# Side-chain replacements in a nanobody modelled against an ABC transporter domain

The binder, a 120-residue nanobody, covers a largely helical surface of an ABC transporter domain-containing protein, where small and hydrophobic side chains lie among charged ones. Every structure and binding outcome here is computed, and none comes from measurement.

Target sequence: MAAEVLLEARGLSKEYSAGTRVVDDVSFTIARGETLGLVGESGSGKSTVARMLLRLIEPSAGSLQYNGIDLLAAGPLQLRSMRRRMQIVFQDPFAALNPRMRVREILAEPFRIHGESHSATEGRLAAMLHEVDLEPEALNRFPHEFSGGQRQRINIARALALKPEFVVLDEPVSALDVSVGAQVVNLLKELQRTYGLTYLFISHSMPLVRYLCDRVAVMRHGRIVEIGNCVEVCDSPTHEYTRGLIAATPEIPHSISPNPM

Starting binder: QVQLQESGGGLVQAGGSLRLSCAASGRTSRVILIAWFRQTPGKEREFVAAIILDKGSTLYADSVKGRLTISRGNAKNTVSLQMNVLKPDDTAVYYCAAIERGNPGEFGYWGQGTQVTVSS

Structure prediction before any mutation:
Amino acid sequence: MAAEVLLEARGLSKEYSAGTRVVDDVSFTIARGETLGLVGESGSGKSTVARMLLRLIEPSAGSLQYNGIDLLAAGPLQLRSMRRRMQIVFQDPFAALNPRMRVREILAEPFRIHGESHSATEGRLAAMLHEVDLEPEALNRFPHEFSGGQRQRINIARALALKPEFVVLDEPVSALDVSVGAQVVNLLKELQRTYGLTYLFISHSMPLVRYLCDRVAVMRHGRIVEIGNCVEVCDSPTHEYTRGLIAATPEIPHSISPNPM
Amino acid sequence: QVQLQESGGGLVQAGGSLRLSCAASGRTSRVILIAWFRQTPGKEREFVAAIILDKGSTLYADSVKGRLTISRGNAKNTVSLQMNVLKPDDTAVYYCAAIERGNPGEFGYWGQGTQVTVSS
Repeated sequence: MAAEVLLEARGLSKEYSAGTRVVDDVSFTIARGETLGLVGESGSGKSTVARMLLRLIEPSAGSLQYNGIDLLAAGPLQLRSMRRRMQIVFQDPFAALNPRMRVREILAEPFRIHGESHSATEGRLAAMLHEVDLEPEALNRFPHEFSGGQRQRINIARALALKPEFVVLDEPVSALDVSVGAQVVNLLKELQRTYGLTYLFISHSMPLVRYLCDRVAVMRHGRIVEIGNCVEVCDSPTHEYTRGLIAATPEIPHSISPNPM
Repeated sequence: QVQLQESGGGLVQAGGSLRLSCAASGRTSRVILIAWFRQTPGKEREFVAAIILDKGSTLYADSVKGRLTISRGNAKNTVSLQMNVLKPDDTAVYYCAAIERGNPGEFGYWGQGTQVTVSS
């Protein structure tokens, strides 16, 4: 049976007031339970695409359907429901984690924002940390008391608080050393299986994309230049830009493979 | 289905002790956390303590710090709440509740409760 389309973008474009077209006629689909990689050099438009999918930035043109609903025409009730179902994990967990908040406050924030503060009990927050391999003692600590990998685990736990269907992973391990980044990527794979998540994975690391993604879209200058099955694109790229990206990327360490032990 | 059953409640004088027990039965393999809550008439349920079953890690509400201890019981899938130096303010119906893996945002299973009454 054909995989169910969760998200469909058609001709998405974004222009800022200076007349710069940062995203230009971008089209793709993401199937439920799929991981789509989005790769390209800095400035290619990847993060702008991601933010448009979440309606954090309004598209200048194009259409966007989520679960069969036209997100750009959605009324206030539908949009509120969509924002619970879609989340983002940002590259810099320091920017995403308020340094003046304890972890308990950070993890409770989604419940507070959505009027569900009564649901943010200590036990629930401890269970959220357990799912990302952190101990409940972390609830009383501040972000600076954690490593970069641990802060990213906290950020992931927060993103999953309201049980979203779709998660954008915006360079989630780029600030981490290779071995720590591999552990976080393995966590993301397990969470995808456990929660039934659909991912958009933004990365400049072709080895990580090859490891995690089912399909990959390659972006340059605001356009998708190549999209397809991840292994085929990585092993037999059809576009010169894609070949350059692959050639610049070292091999994935053995420790990222599905069963390293 | 998971079923939870509390026991050990009763009447005690201030300064006394009680030991509550929560027994989990049914499909318990996916239960990751058991917690205690309490409720006095006219108020919302209040979190008391929780334990993560696989590692034994615990946490407590500030209102009960130093007086209550949650632990795994002798039998598998049993959790105990040792309550010491009890105060009249601890009078409540005590409930155990459980969270299962994949649903950490929800206490999906609750016991029927056991009454604890602390007299002056």

Numbering is sequential along each chain and follows no antibody scheme. In the starting model, the binder's CDR3 loop lies against target Ala127, Met128, Glu131 and Tyr195, while CDR2 meets target His130, Glu135 and Pro136. Each candidate carries replacements made in the running best, initially the starting binder, and is compared with it.

## Leucine 33 to phenylalanine and proline 104 to asparagine

Introduced into the binder, these replacements lower the predicted affinity. Leu33 in CDR1 originally rests on target Gly123 and Ala127, and Pro104 in CDR3 on target Ala127, Met128, Glu131 and Tyr195. The candidate has no reliable pose. Polar asparagine may suit this mostly hydrophobic patch poorly, although phenylalanine could also contribute.

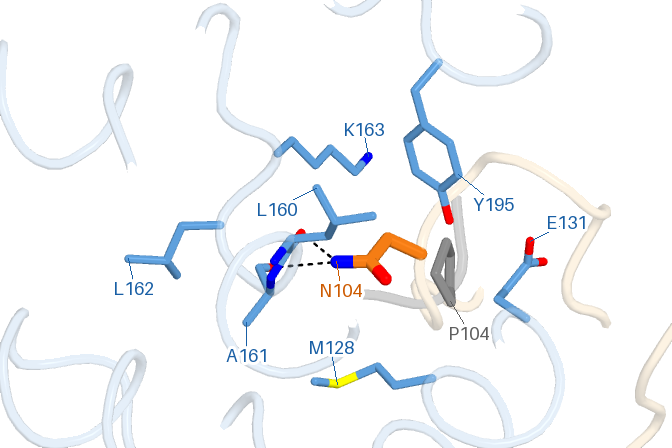
Proline 104 to asparagine near target Met128, Glu131 and Tyr195, with the old side chain gray, the new one orange and target residues blue. Only one of the repeated predictions is pictured each time, with dashes for its possible hydrogen bonds; the description keeps to bonds found in a majority of the models.

## Leucine 33 to proline and isoleucine 52 to serine

The binder with this pair is predicted to be much weaker than the running best, and its placement is uncertain. Serine probably cannot reproduce the packing of Ile52, in CDR2, against target His130 and Pro136. Proline may also distort the backbone facing target Gly123 and Ala127.

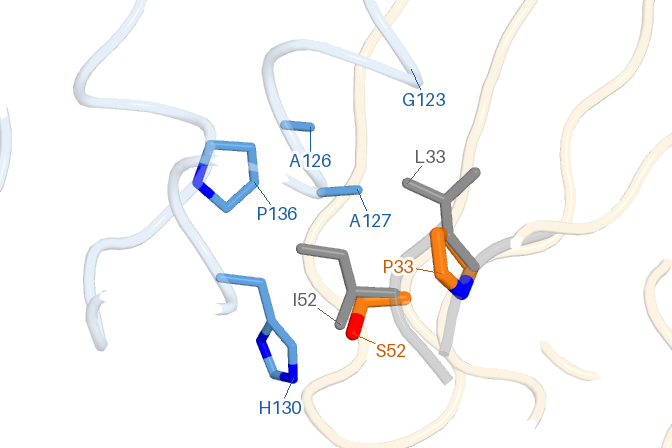
Leucine 33 to proline and isoleucine 52 to serine, laid onto the earlier pose near target Gly123, Ala127, His130 and Pro136.

## Aspartate 54 to glutamate and isoleucine 99 to threonine

With these replacements, predicted binding worsens. Asp54 in CDR2 hydrogen-bonds to target His130, and Ile99 in CDR3 contacts target Ala127. No dependable pose emerges afterwards, but a longer acid could misalign the bond, and threonine offers less hydrophobic surface.

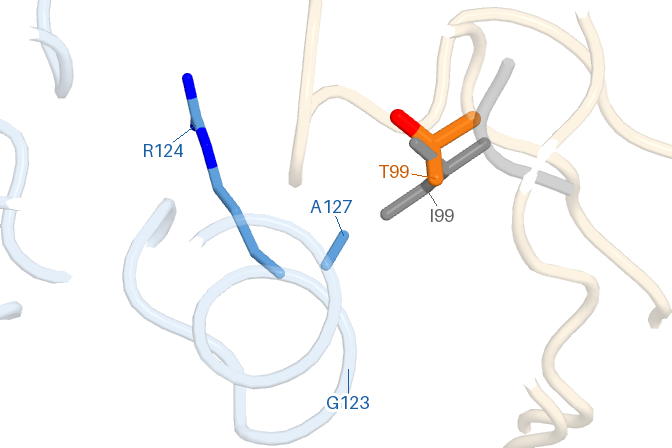
Isoleucine 99 to threonine near target Gly123, Arg124 and Ala127.

## Lysine 55 to asparagine

This CDR2 replacement gives a predicted affinity that is roughly conserved, and it is not adopted. The salt bridge from Lys55 to target Glu135 becomes a hydrogen bond, suggesting that a neutral donor can serve here.

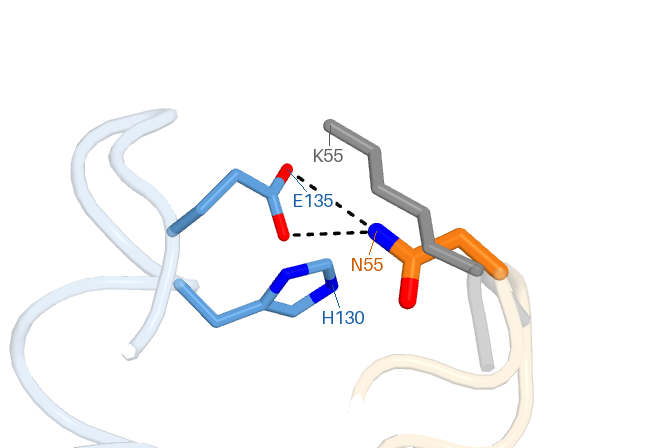
Lysine 55 to asparagine near target His130 and Glu135.

## Isoleucine 34 to threonine and phenylalanine 107 to tyrosine

The binder with both replacements is predicted to be much stronger and becomes the running best. In CDR3, Phe107 lies on target Gly123, whereas Tyr107 lies against target Ala120 and Arg124. Binder Leu33 loses target Ala127, and binder Phe47 loses target Gly123.

Tyrosine keeps the aromatic ring and adds a hydroxyl, which may suit the polar surroundings. Position 34 in CDR1 makes no persistent target contact in either form, but it could act indirectly, so neither replacement can be credited alone.

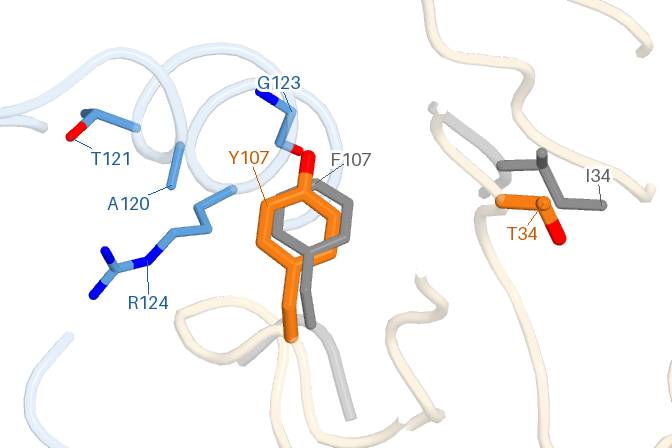
Phenylalanine 107 to tyrosine and isoleucine 34 to threonine, with target Ala120, Thr121, Gly123 and Arg124.

## Lysine 55 to alanine and tyrosine 107 to histidine

Under this pair, predicted binding worsens sharply and the pose becomes unreliable. Alanine can form neither a salt bridge nor a side-chain hydrogen bond with target Glu135. Histidine's smaller ring may cover target Ala120 and Arg124 less well.

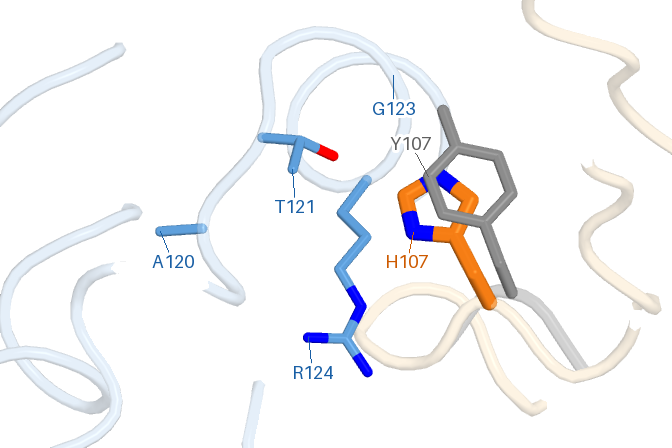
Tyrosine 107 to histidine near target Ala120, Gly123 and Arg124.

## Leucine 33 to methionine and proline 104 to leucine

Together, these replacements severely compromise the predicted affinity. Leu33 contacts target Gly123 and Pro104 fills the patch around target Met128 and Tyr195, but their successors cannot be placed with confidence. Both remain hydrophobic, so shape or the loss of proline's rigidity may be responsible.

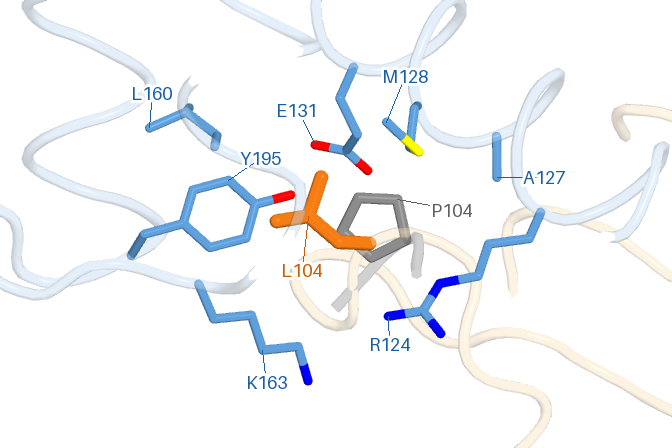
Proline 104 to leucine near target Ala127, Met128, Glu131 and Tyr195.

## Glycine 102 to phenylalanine and tyrosine 107 to alanine

This candidate is predicted to be far weaker than the running best. The backbone hydrogen bond from Gly102, in CDR3, to target Glu131 disappears, and Phe102 only grazes target Tyr195. Ala107 retains neither of tyrosine's contacts.

Elsewhere, binder Leu33 gains target Ala126 and Ala127, and binder Phe37 gains target Thr121. Binder Leu59 leaves target Glu122, and binder Pro104 leaves target Ala127. The gains apparently fail to offset the disruption of CDR3.

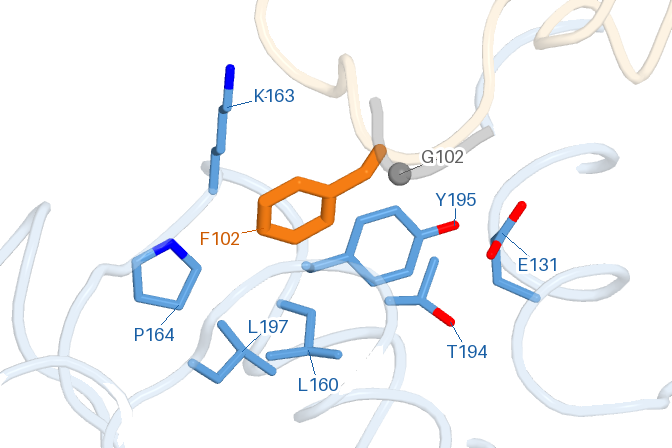
Glycine 102 to phenylalanine near target Glu131, Lys163 and Tyr195.

## Tyrosine 107 to isoleucine

With this replacement alone, predicted binding deteriorates greatly, leaving no trustworthy pose. Branched isoleucine lacks both the flat ring and the hydroxyl that tyrosine presents near target Ala120 and Arg124. Hydrophobicity alone appears insufficient at this position.

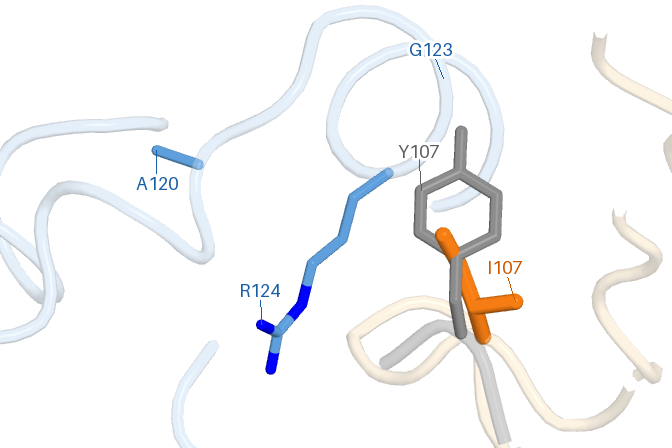
Tyrosine 107 to isoleucine near target Ala120, Gly123 and Arg124.

## Serine 57 to glutamine and leucine 59 to phenylalanine

Introduced into CDR2, these replacements give a far lower predicted affinity. Ser57 hydrogen-bonds to target Glu135 and touches target Pro136, while Leu59 contacts target Glu122 and Ala126. The new pose is too uncertain to show whether either arrangement survives.

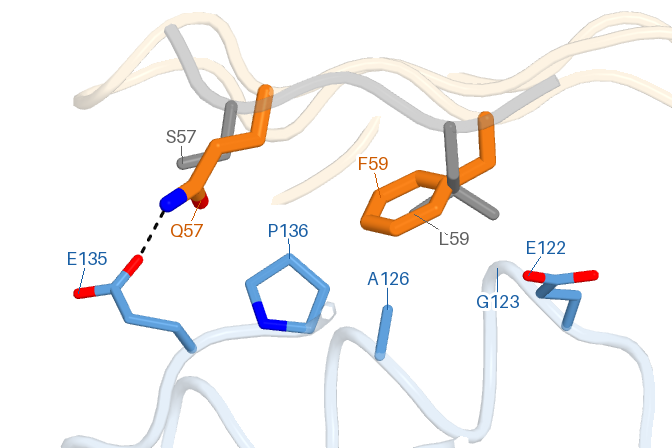
Leucine 59 to phenylalanine and serine 57 to glutamine near target Glu122, Ala126, Glu135 and Pro136.

## Serine 57 to arginine and glutamate 106 to lysine

The binder with this pair is predicted to be stronger and becomes the running best. Arg57 keeps the contact with target Pro136 and replaces serine's hydrogen bond with salt bridges to target Glu135 and Glu137. In CDR3, the salt bridge from Glu106 to target Lys163 is lost, and Lys106 merely brushes target Arg124. A long, positive side chain plausibly suits the two target acids, although the replacements are not tested separately.

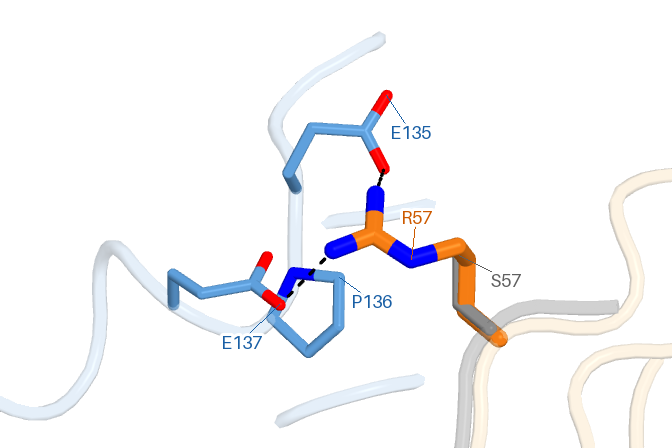
Serine 57 to arginine near target Glu135, Pro136 and Glu137.

## Lysine 55 to histidine and glycine 102 to threonine

Here, predicted binding falls steeply and no clear pose results. Histidine is shorter than lysine and mostly neutral, so it may not engage target Glu135. Threonine may restrict the backbone conformation that lets Gly102 bond to target Glu131.

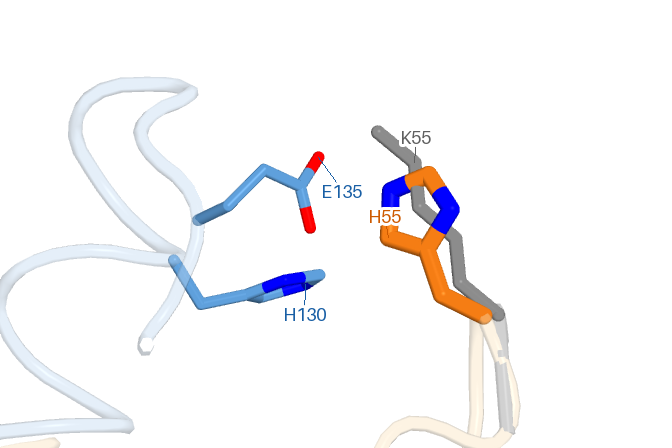
Lysine 55 to histidine, laid onto the earlier pose near target His130 and Glu135.

## Asparagine 103 to glutamine

This CDR3 replacement gives a predicted affinity that is greatly reduced, with an unresolved pose. Asn103 makes only marginal contact with target Lys163 in the running best, so the contacts do not explain such a large effect from one added methylene.

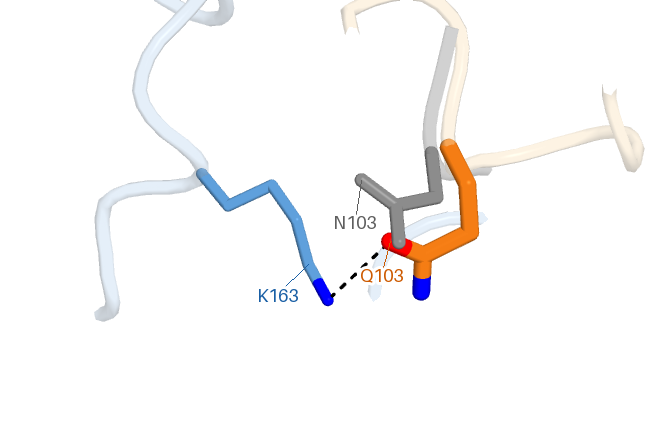
Asparagine 103 to glutamine near target Lys163.

## Leucine 33 to valine and arginine 57 to phenylalanine

The binder carrying both is predicted to be much weaker. Phe57 lies against target Pro136 and Glu137 but cannot form arginine's salt bridges, a likely cost beside two acids. Val33 contacts target Ala127 instead of Gly123, and binder Leu59 loses target Ala126, so altered packing may contribute too.

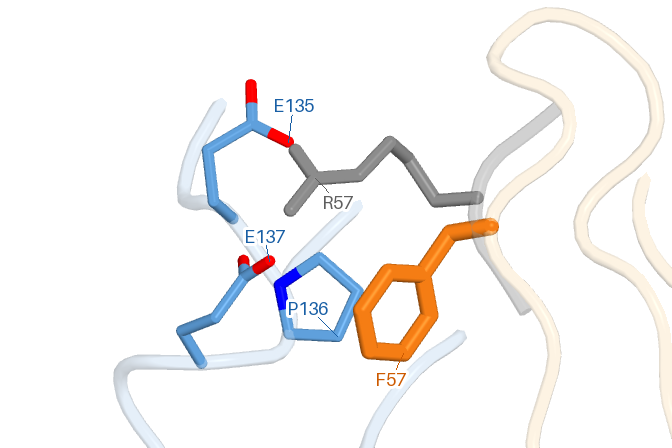
Arginine 57 to phenylalanine near target Glu135, Pro136 and Glu137.

## Isoleucine 32 to valine and isoleucine 99 to methionine

With these replacements, predicted binding worsens greatly. Ile32 in CDR1 contacts target His130 and Glu131, and Ile99 contacts target Arg124 and Ala127. The candidate lacks a credible pose, but shorter valine and more flexible methionine may fit the helix less closely.

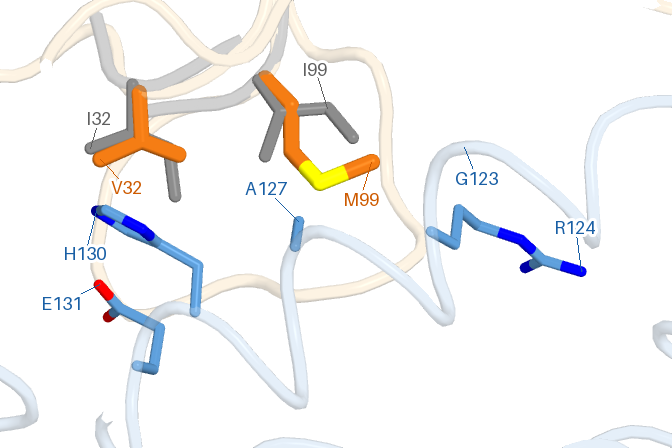
Isoleucine 99 to methionine and isoleucine 32 to valine, laid onto the earlier pose near target Arg124, Ala127, His130 and Glu131.

## Glycine 105 to threonine

Introduced into CDR3, this replacement improves the predicted affinity and is carried forward. Thr105 keeps glycine's backbone hydrogen bond to target Arg124 and adds packing against target Phe111 and Met128, probably filling space that glycine leaves empty.

Binder Asn103 also regains a hydrogen bond to target Lys163. These gains appear to outweigh the loss of binder Arg101's salt bridge to target Glu131 and of the contacts from binder Leu33 to target Gly123 and binder Ile99 to target Arg124.

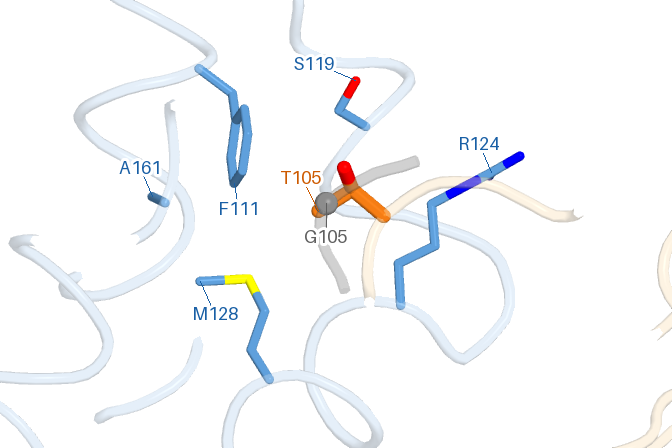
Glycine 105 to threonine near target Phe111, Arg124 and Met128.

## The final design

The best design overall carries Thr34, Arg57, Thr105, Lys106 and Tyr107. It is predicted to bind far better than the starting binder, and its interface is modelled with confidence.

Final binder: QVQLQESGGGLVQAGGSLRLSCAASGRTSRVILTAWFRQTPGKEREFVAAIILDKGRTLYADSVKGRLTISRGNAKNTVSLQMNVLKPDDTAVYYCAAIERGNPTKYGYWGQGTQVTVSS

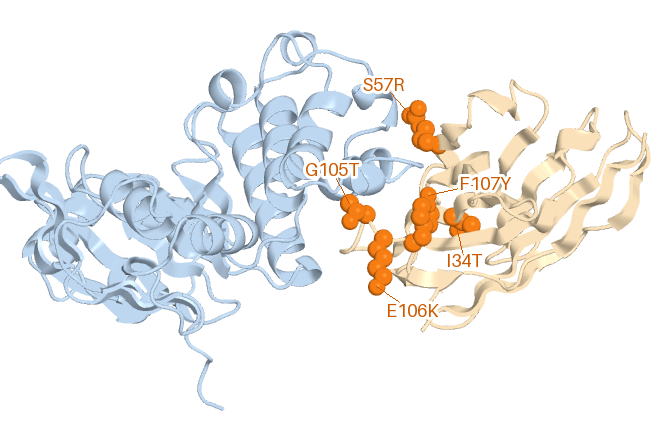
The final complex, with the target pale blue, the binder pale orange and side chains that differ from the start as orange spheres.

## What this target wants from a binder

The predictions favor a closely fitted CDR3. Binder Gly102 bonds to target Glu131, Asn103 bonds to target Lys163, and Pro104 covers the patch around target Met128 and Tyr195. Threonine at binder position 105 reaches target Phe111 and Met128. Tyrosine at 107 lies on target Arg124 and, in the final model, hydrogen-bonds to the backbone of target Glu122.

In CDR2, the models favor positive or hydrogen-bonding groups facing the acids: arginine at binder position 57 for target Glu135 and Glu137, and lysine or asparagine at 55 for target Glu135. Binder isoleucines 32, 52 and 99 supply hydrophobic packing around target Ala127 and His130.

The predictions most directly disfavor isoleucine at binder position 107 and glutamine at 103. Replacing binder Gly102 or Pro104, removing the charge at 57, or altering the three isoleucines also looks unfavorable, although that evidence comes only from paired replacements.